# Editing a minibinder against the RCK N-terminal domain of a potassium channel

The target was the RCK N-terminal domain of human calcium-activated potassium channel subunit alpha-1.

Target sequence: SGHVVVCIFGDVSSALIGLRNLVMPLRASNFHYHELKHIVFVGSIEYLKREWETLHNFPKVSILPGTPLSRADLRAVNINLCDMCVILSANQNNIDDTSLQDKECILASLNIKSMQFDDSIGVLQANSQGFTPPGMDRSSPDNSP

Starting binder: LKKYQPPNFKLIIIPKKTGKSARITTFEEDGKYYLIIIIDGKEEKFELDEPLTEEEFVEILKRIFLLLN

Backbone model:
Amino acid sequence: SGHVVVCIFGDVSSALIGLRNLVMPLRASNFHYHELKHIVFVGSIEYLKREWETLHNFPKVSILPGTPLSRADLRAVNINLCDMCVILSANQNNIDDTSLQDKECILASLNIKSMQFDDSIGVLQANSQGFTPPGMDRSSPDNSP
Amino acid sequence: LKKYQPPNFKLIIIPKKTGKSARITTFEEDGKYYLIIIIDGKEEKFELDEPLTEEEFVEILKRIFLLLN
Repeated sequence: SGHVVVCIFGDVSSALIGLRNLVMPLRASNFHYHELKHIVFVGSIEYLKREWETLHNFPKVSILPGTPLSRADLRAVNINLCDMCVILSANQNNIDDTSLQDKECILASLNIKSMQFDDSIGVLQANSQGFTPPGMDRSSPDNSP
Repeated sequence: LKKYQPPNFKLIIIPKKTGKSARITTFEEDGKYYLIIIIDGKEEKFELDEPLTEEEFVEILKRIFLLLN
């Protein structure tokens, strides 16, 4: 709780964003190790391995290989308990189809907002849910086909 | 000398407390560099003759993170 989740869209061919430049501003007001927020990066292992060369130098930074479009991956990093979520794309399409480039980030942002917001009011709107509680559905831990 | 403006990327920031979001878009077109910042629906667009330096980019992010907290 109180951590930051950073969602990355990128692959082996993506130019590096330089994620160290995201960590420093997230910690600009923290002078003590105990006050540092944990930062978890979610994205493809191929991209994150390349960024890790600089990221591993920071305390309380970790990665989760996965995709920001997966609700299971977002639950694994406790997205509902984080203080802030940052979504960014390292994809290098030459701006010739901006609507397609935006689509991933927008979809992830909508999923994340619904997960954070629905935790506070989801009980009152449960009759529209299609999601089975985890303890009652042991037949489908891999619910993604 | 060190030029830093990530090409054609999108950044969306969703702080839990406020429900507000910030969106940062950078791109290059015809030798000009653009920075678009949208905070809670309010858009500001900047046209630059040169890419942001790494330090300038970090400072912009720091200010946005502070505004959203």

Every structure and ranking here was a computed prediction, untested by experiment.

## 1. Leu11→Trp + Ile14→Met

Leu11→Trp + Ile14→Met, both in the binder's first strand, ranked level with the starting design, which remained the incumbent. Trp11 kept target Leu88 but exchanged Val86 for Leu22. Met14 preserved the backbone hydrogen bond to target Cys85 and reached Ile112 and Phe117 in place of Lys113. These hydrophobic surfaces seemed to accept longer side chains without rewarding them.

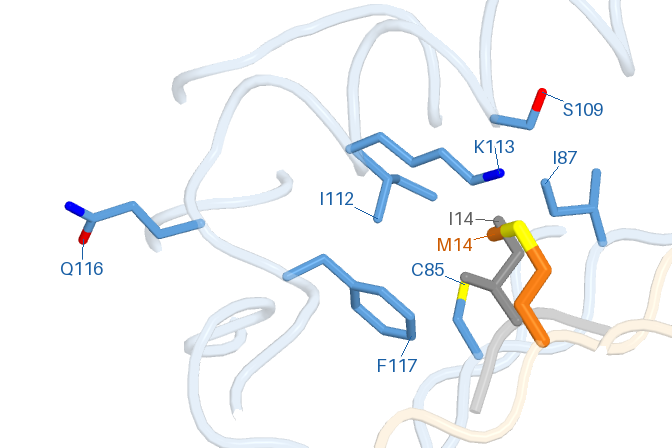
Ile14→Met near target Cys85, Ile112 and Phe117, with the old side chain gray, the new one orange and target residues blue. Here and below, any dashes link polar atoms that lie close in one sampled model; some don't hold up in repeat predictions, and the text doesn't count them.

## 2. Ile13→Leu

Ile13→Leu left the ranking essentially unchanged. Isoleucine in this strand position had touched target Met84 and Val86, whereas leucine, which branches farther from the backbone, retained only Val86.

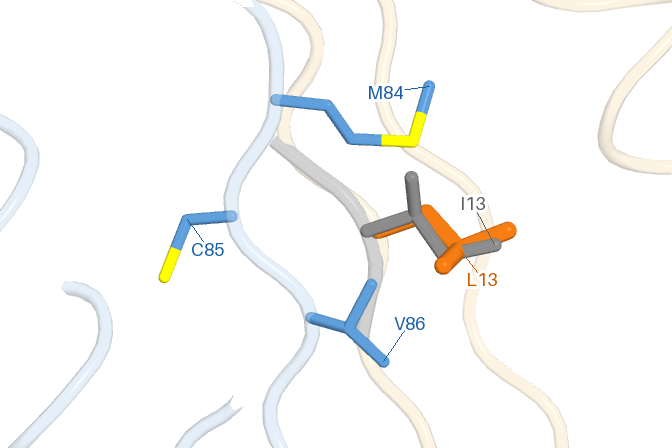
Ile13→Leu beside target Met84, Cys85 and Val86.

## 3. Leu11→Val + Phe65→Leu

The mutant Leu11→Val + Phe65→Leu ranked alongside the incumbent. Val11 kept target Leu88 but lost Val86. On the binder's helix, Leu65 held target Pro25 and Met84 while giving up the ring's contacts with Leu22 and Leu26. The contacts did not explain why this thinner packing was tolerated.

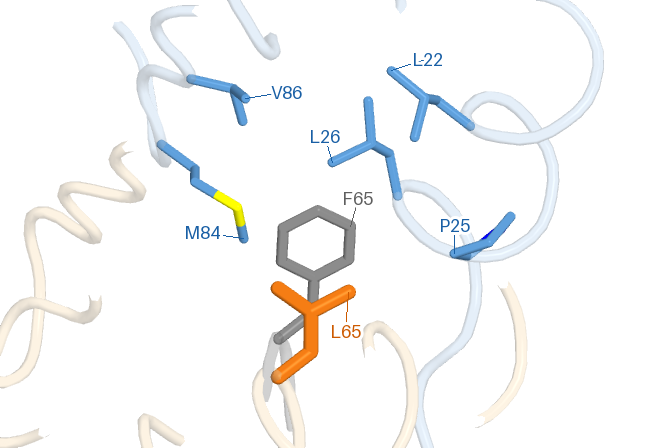
Phe65→Leu among target Leu22, Pro25, Leu26 and Met84.

## 4. Phe9→Tyr

With Phe9→Tyr, the ranking held steady. This first-strand residue went from grazing target Ser89 to resting against Asn94. Binder Asn8 gained backbone bonding to target Asn94 while binder Lys10 lost its backbone bond to target Ser89, possibly an even trade.

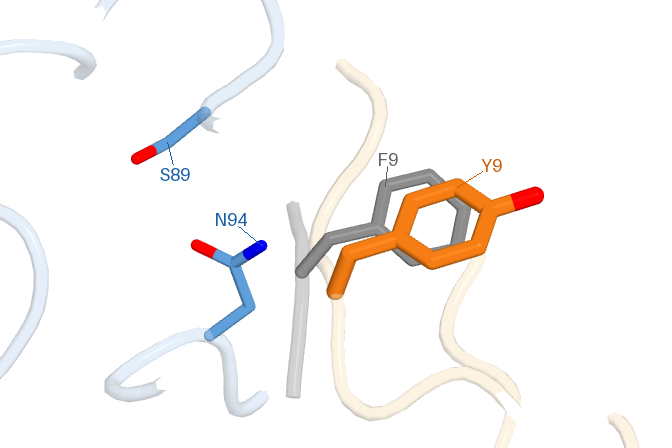
Phe9→Tyr with target Ser89 and Asn94.

## 5. Leu61→Gly

Leu61→Gly ranked far lower. The helical leucine had lain against target Leu22 and Pro25, and without it the binder could not be placed reliably. Glycine removes the hydrophobic side chain and tends to destabilize helices, so either effect may have contributed.

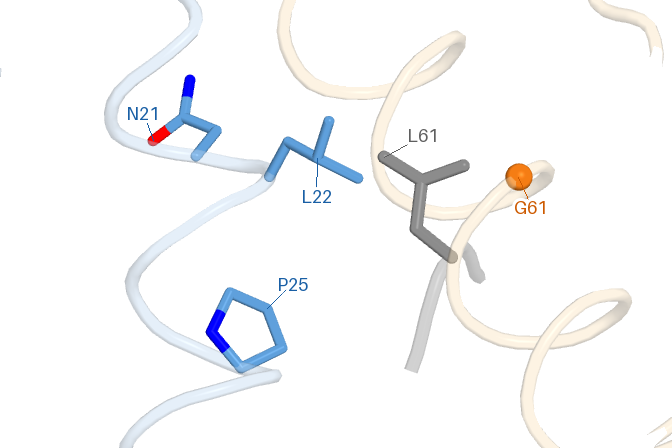
Leu61→Gly opposite target Asn21, Leu22 and Pro25.

## 6. Ile14→Phe + Lys16→Asn

Ile14→Phe + Lys16→Asn made no appreciable difference to the ranking. Phe14 spread onto target Ile87 and Ile112 and left Lys113. In the following loop, Asn16 replaced lysine's hydrogen bond to target Asn80 with bonds to Ile79, Cys82 and Gln116. Backbone pairing with target Cys85 and Asp83 survived and perhaps mattered more than either side chain.

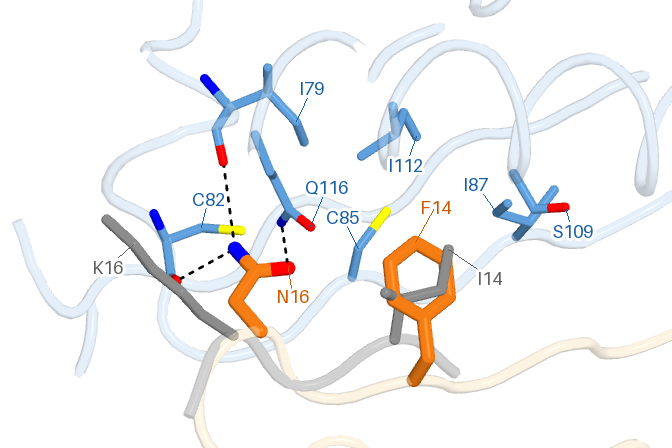
Ile14→Phe + Lys16→Asn near target Ile79, Cys82, Ile87, Ile112 and Gln116.

## 7. Ser21→Trp + Phe65→Tyr

Ser21→Trp + Phe65→Tyr probably ranked lower. Position 21, in the binder's second strand, only brushed target Lys113 before and after. Tyr65 kept most of phenylalanine's contacts but met target Leu22 through a hydrogen bond to its backbone. A hydroxyl may suit this greasy patch poorly, although neither edit was tested alone.

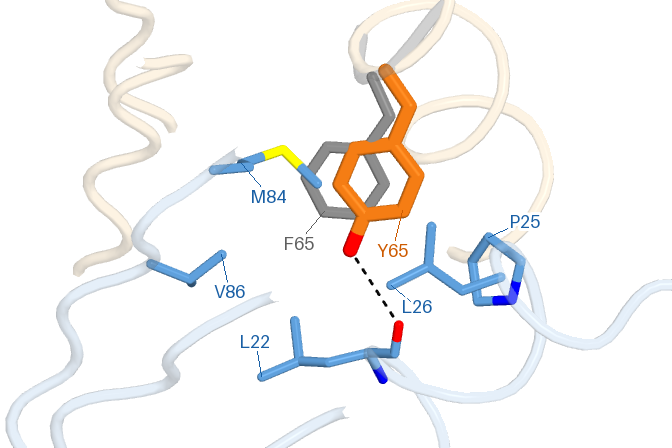
Phe65→Tyr against target Leu22, Pro25, Leu26 and Met84.

## 8. Ile12→Tyr

Ile12→Tyr ranked about even with the incumbent. Tyrosine maintained the strand pairing with target Ile87 and the contact with Cys105, adding Ile106 and a hydrogen bond to Asp102. Binder Arg23 lost its salt bridge to that aspartate. There was apparently room for a ring, but no net benefit.

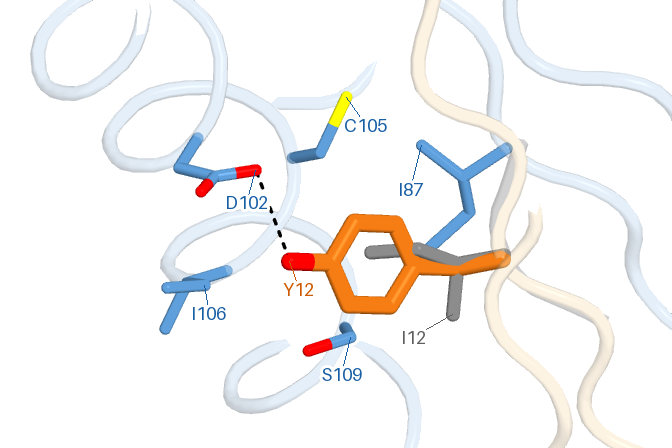
Ile12→Tyr beside target Ile87, Asp102, Cys105 and Ile106.

## 9. Ile13→Trp + Glu54→Trp

The ranking scarcely moved for Ile13→Trp + Glu54→Trp. Trp13 lost target Val86 and hydrogen-bonded to the backbone of Asp83. On the helix, Trp54 traded glutamate's salt bridge with target Arg20 and hydrogen bond with Asn21 for new packing against Ile17, Leu22 and Leu88. The binder also sat differently, so these contacts described another arrangement of similar predicted quality.

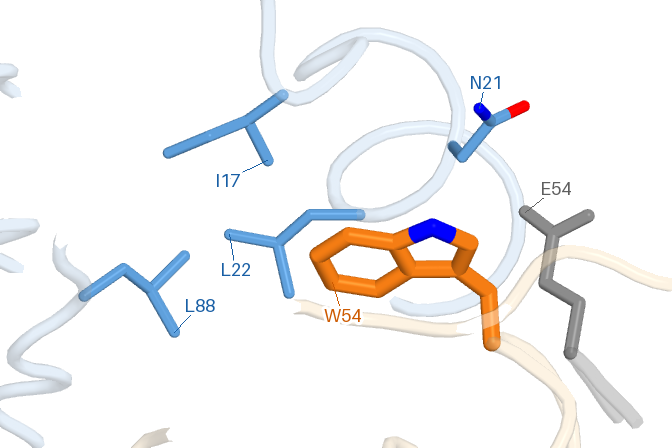
Glu54→Trp near target Ile17, Asn21, Leu22 and Leu88, with the old binder laid onto the new pose.

## 10. Ile14→Val

Ile14→Val ranked neither higher nor lower. The shorter side chain lost target Ser109 but kept Lys113 and the backbone bond to Cys85. Together with the methionine and phenylalanine mutants, this suggested that hydrophobic size mattered little here.

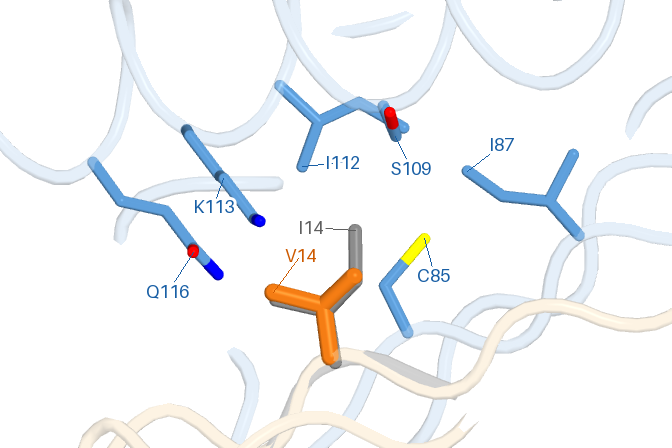
Ile14→Val with target Cys85, Ser109 and Lys113.

## 11. Asn8→Leu + Phe27→Tyr

Asn8→Leu + Phe27→Tyr roughly tied with the incumbent. In the loop before the binder's first strand, Asn8 had bonded to the backbone of target Asn93 and touched Ile95. Leucine, whose side chain cannot hydrogen-bond, leaned on target Gln92 instead. Binder position 27, in the second strand, had no lasting target contact in either form.

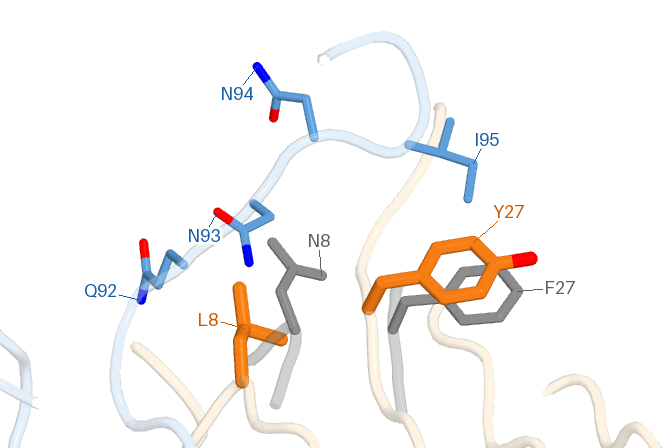
Asn8→Leu + Phe27→Tyr with target Gln92, Asn93, Asn94 and Ile95.

## 12. Asn8→His

Asn8→His produced no real change in rank. The binder shifted, and His8 left target Asn93 and Ile95 to bond with Ser89 and Gln92. Binder Lys10 and Ile12 lost their backbone bonds to target Ser89 and Ile87, so the new bonds may simply have substituted for old ones.

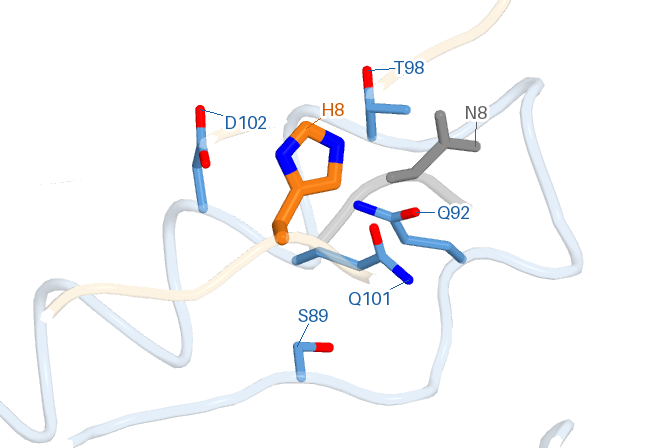
Asn8→His near target Ser89 and Gln92, with the old binder superimposed on the new pose.

## 13. Val58→Tyr

Val58→Tyr ranked higher and became the incumbent. Valine on the binder's helix had contacted target Asn21 and Pro25, whereas tyrosine covered Met24 and Pro25. An aromatic ring offers a broad face to methionine and proline, which plausibly improved the fit between the helices. The binder also shifted, so the benefit need not have been purely local.

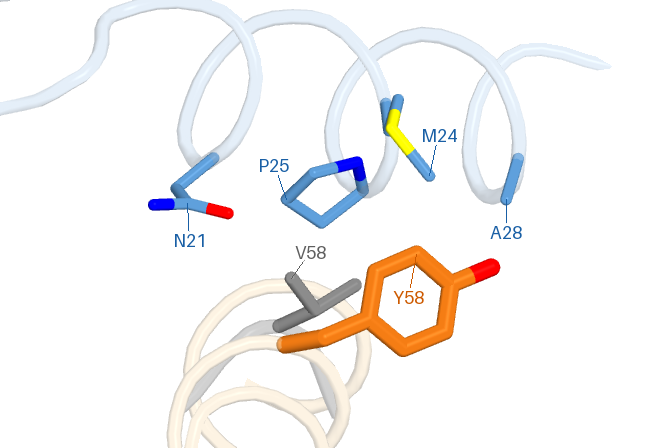
Val58→Tyr against target Asn21, Met24, Pro25 and Ala28.

## 14. Asn8→Glu + Pro15→Asn

Adding Asn8→Glu + Pro15→Asn moved the design higher, and both edits were carried forward with Tyr58. Glu8 retained the incumbent's backbone-mediated bond to target Gln101 but lost Asn93. At the end of the first strand, Asn15 settled against target Met84, which proline had only skimmed. Removing proline's constraint may have let the strand adjust as the binder shifted, but the two edits' contributions could not be separated.

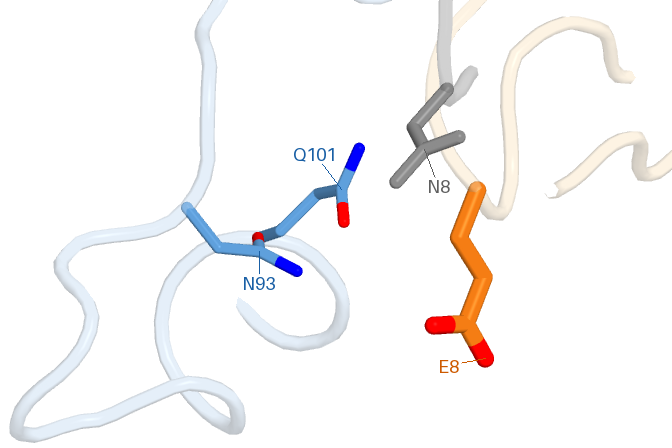
Asn8→Glu near target Asn93 and Gln101, with the old binder aligned to the new pose.

## 15. Lys10→Gly + Tyr58→Thr

Lys10→Gly + Tyr58→Thr ranked lower and was dropped. Gly10 lost the strand's backbone bond to target Ser89, and Thr58 kept target Pro25 but no longer reached Met24. A floppier strand, a smaller helix contact or both could have been responsible.

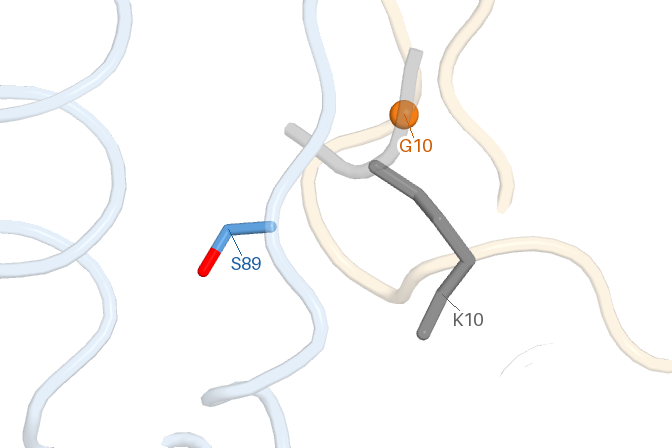
Lys10→Gly beside target Ser89.

## 16. Phe9→Lys

The Phe9→Lys mutant came out lower than the incumbent. Phenylalanine had made only glancing contact with target Ser89, and lysine did no more with Ile17, so direct contacts explained little. Since tyrosine had been tolerated earlier, an aromatic ring may have helped to organize this end of the binder's strand.

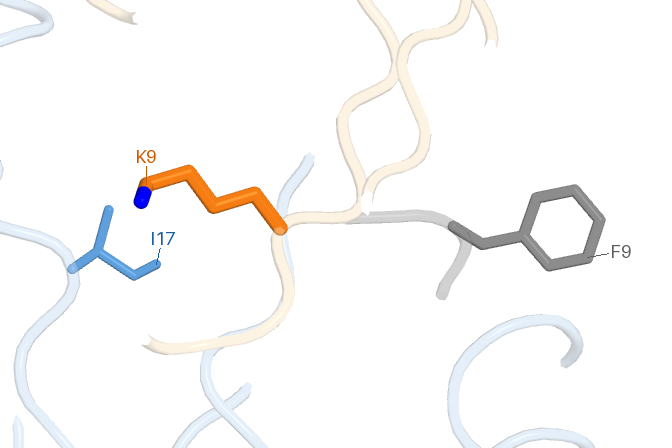
Phe9→Lys near target Ile17, with the old binder overlaid on the new pose.

## 17. Pro7→Asn

Pro7→Asn ranked far higher and took over as the incumbent. The loop proline had made no persistent contact, but Asn7 hydrogen-bonded through its backbone to target Gln92 and Gln101 and rested on Thr98. Binder Lys2 and Phe9 also engaged target Ile17. Proline restricts the backbone and lacks an amide hydrogen, so replacing it probably freed this segment to fit the target's polar groups.

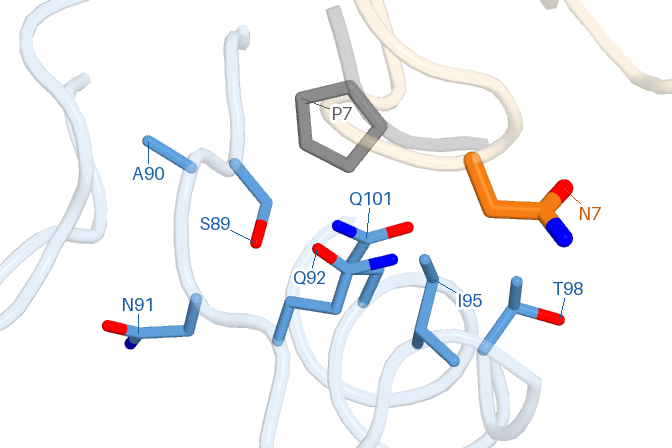
Pro7→Asn among target Asn91, Gln92, Thr98 and Gln101.

## 18. Leu11→Ile + Leu66→Arg

Leu11→Ile + Leu66→Arg edged slightly higher and was kept. Ile11 touched target Leu88 just as leucine had, and helix position 66 had no stable target contact before or after. Binder Ile12 gained packing against target Ile87. Isoleucine's preference for strands or arginine's suitability for solvent may have helped, but neither was isolated.

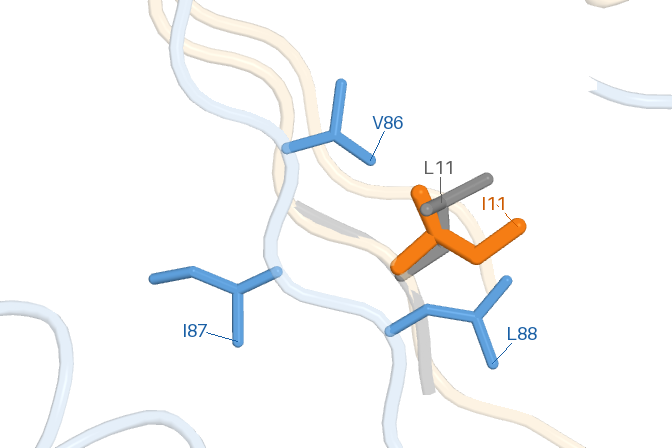
Leu11→Ile beside target Val86, Ile87 and Leu88.

## The final design and what the target wants

The best design carried Pro7→Asn + Asn8→Glu + Leu11→Ile + Pro15→Asn + Val58→Tyr + Leu66→Arg. It ranked far higher than the start, and its interface was predicted with confidence.

Final binder: LKKYQPNEFKIIIINKKTGKSARITTFEEDGKYYLIIIIDGKEEKFELDEPLTEEEFYEILKRIFRLLN

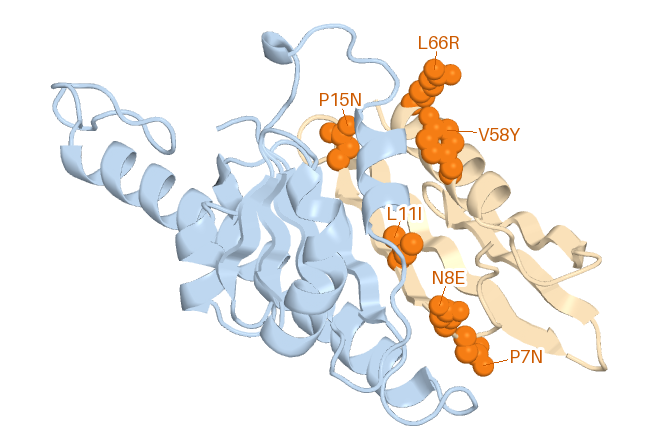
The final complex, with the target pale blue, the binder pale orange and side chains that differ from the start as orange spheres.

The predictions favored a binder strand paired with the target's strand, with Lys10, Ile12, Ile14 and the adjoining Lys16 bonded backbone to backbone with target Ser89, Ile87, Cys85 and Asp83. Binder Lys10 also formed a salt bridge with target Asp102. Binder positions 11 to 14 accepted varied hydrophobic side chains, and mutants with extra bulk there gained nothing.

They also favored a hydrophobic helix face over target Leu22, Met24, Pro25 and Leu26. On the binder, this meant tyrosine at 58, leucine at 61 and a nonpolar residue such as phenylalanine at 65. Near the ends of the binder's strand, asparagine was preferred to proline, clearly at 7 and possibly at 15, where it arrived with Glu8.

The predictions argued against glycine at binder position 61 and lysine in place of the aromatic ring at 9. Less certainly, because these edits came in pairs, they disfavored glycine at 10 with threonine at 58, and probably tryptophan at 21 with tyrosine at 65.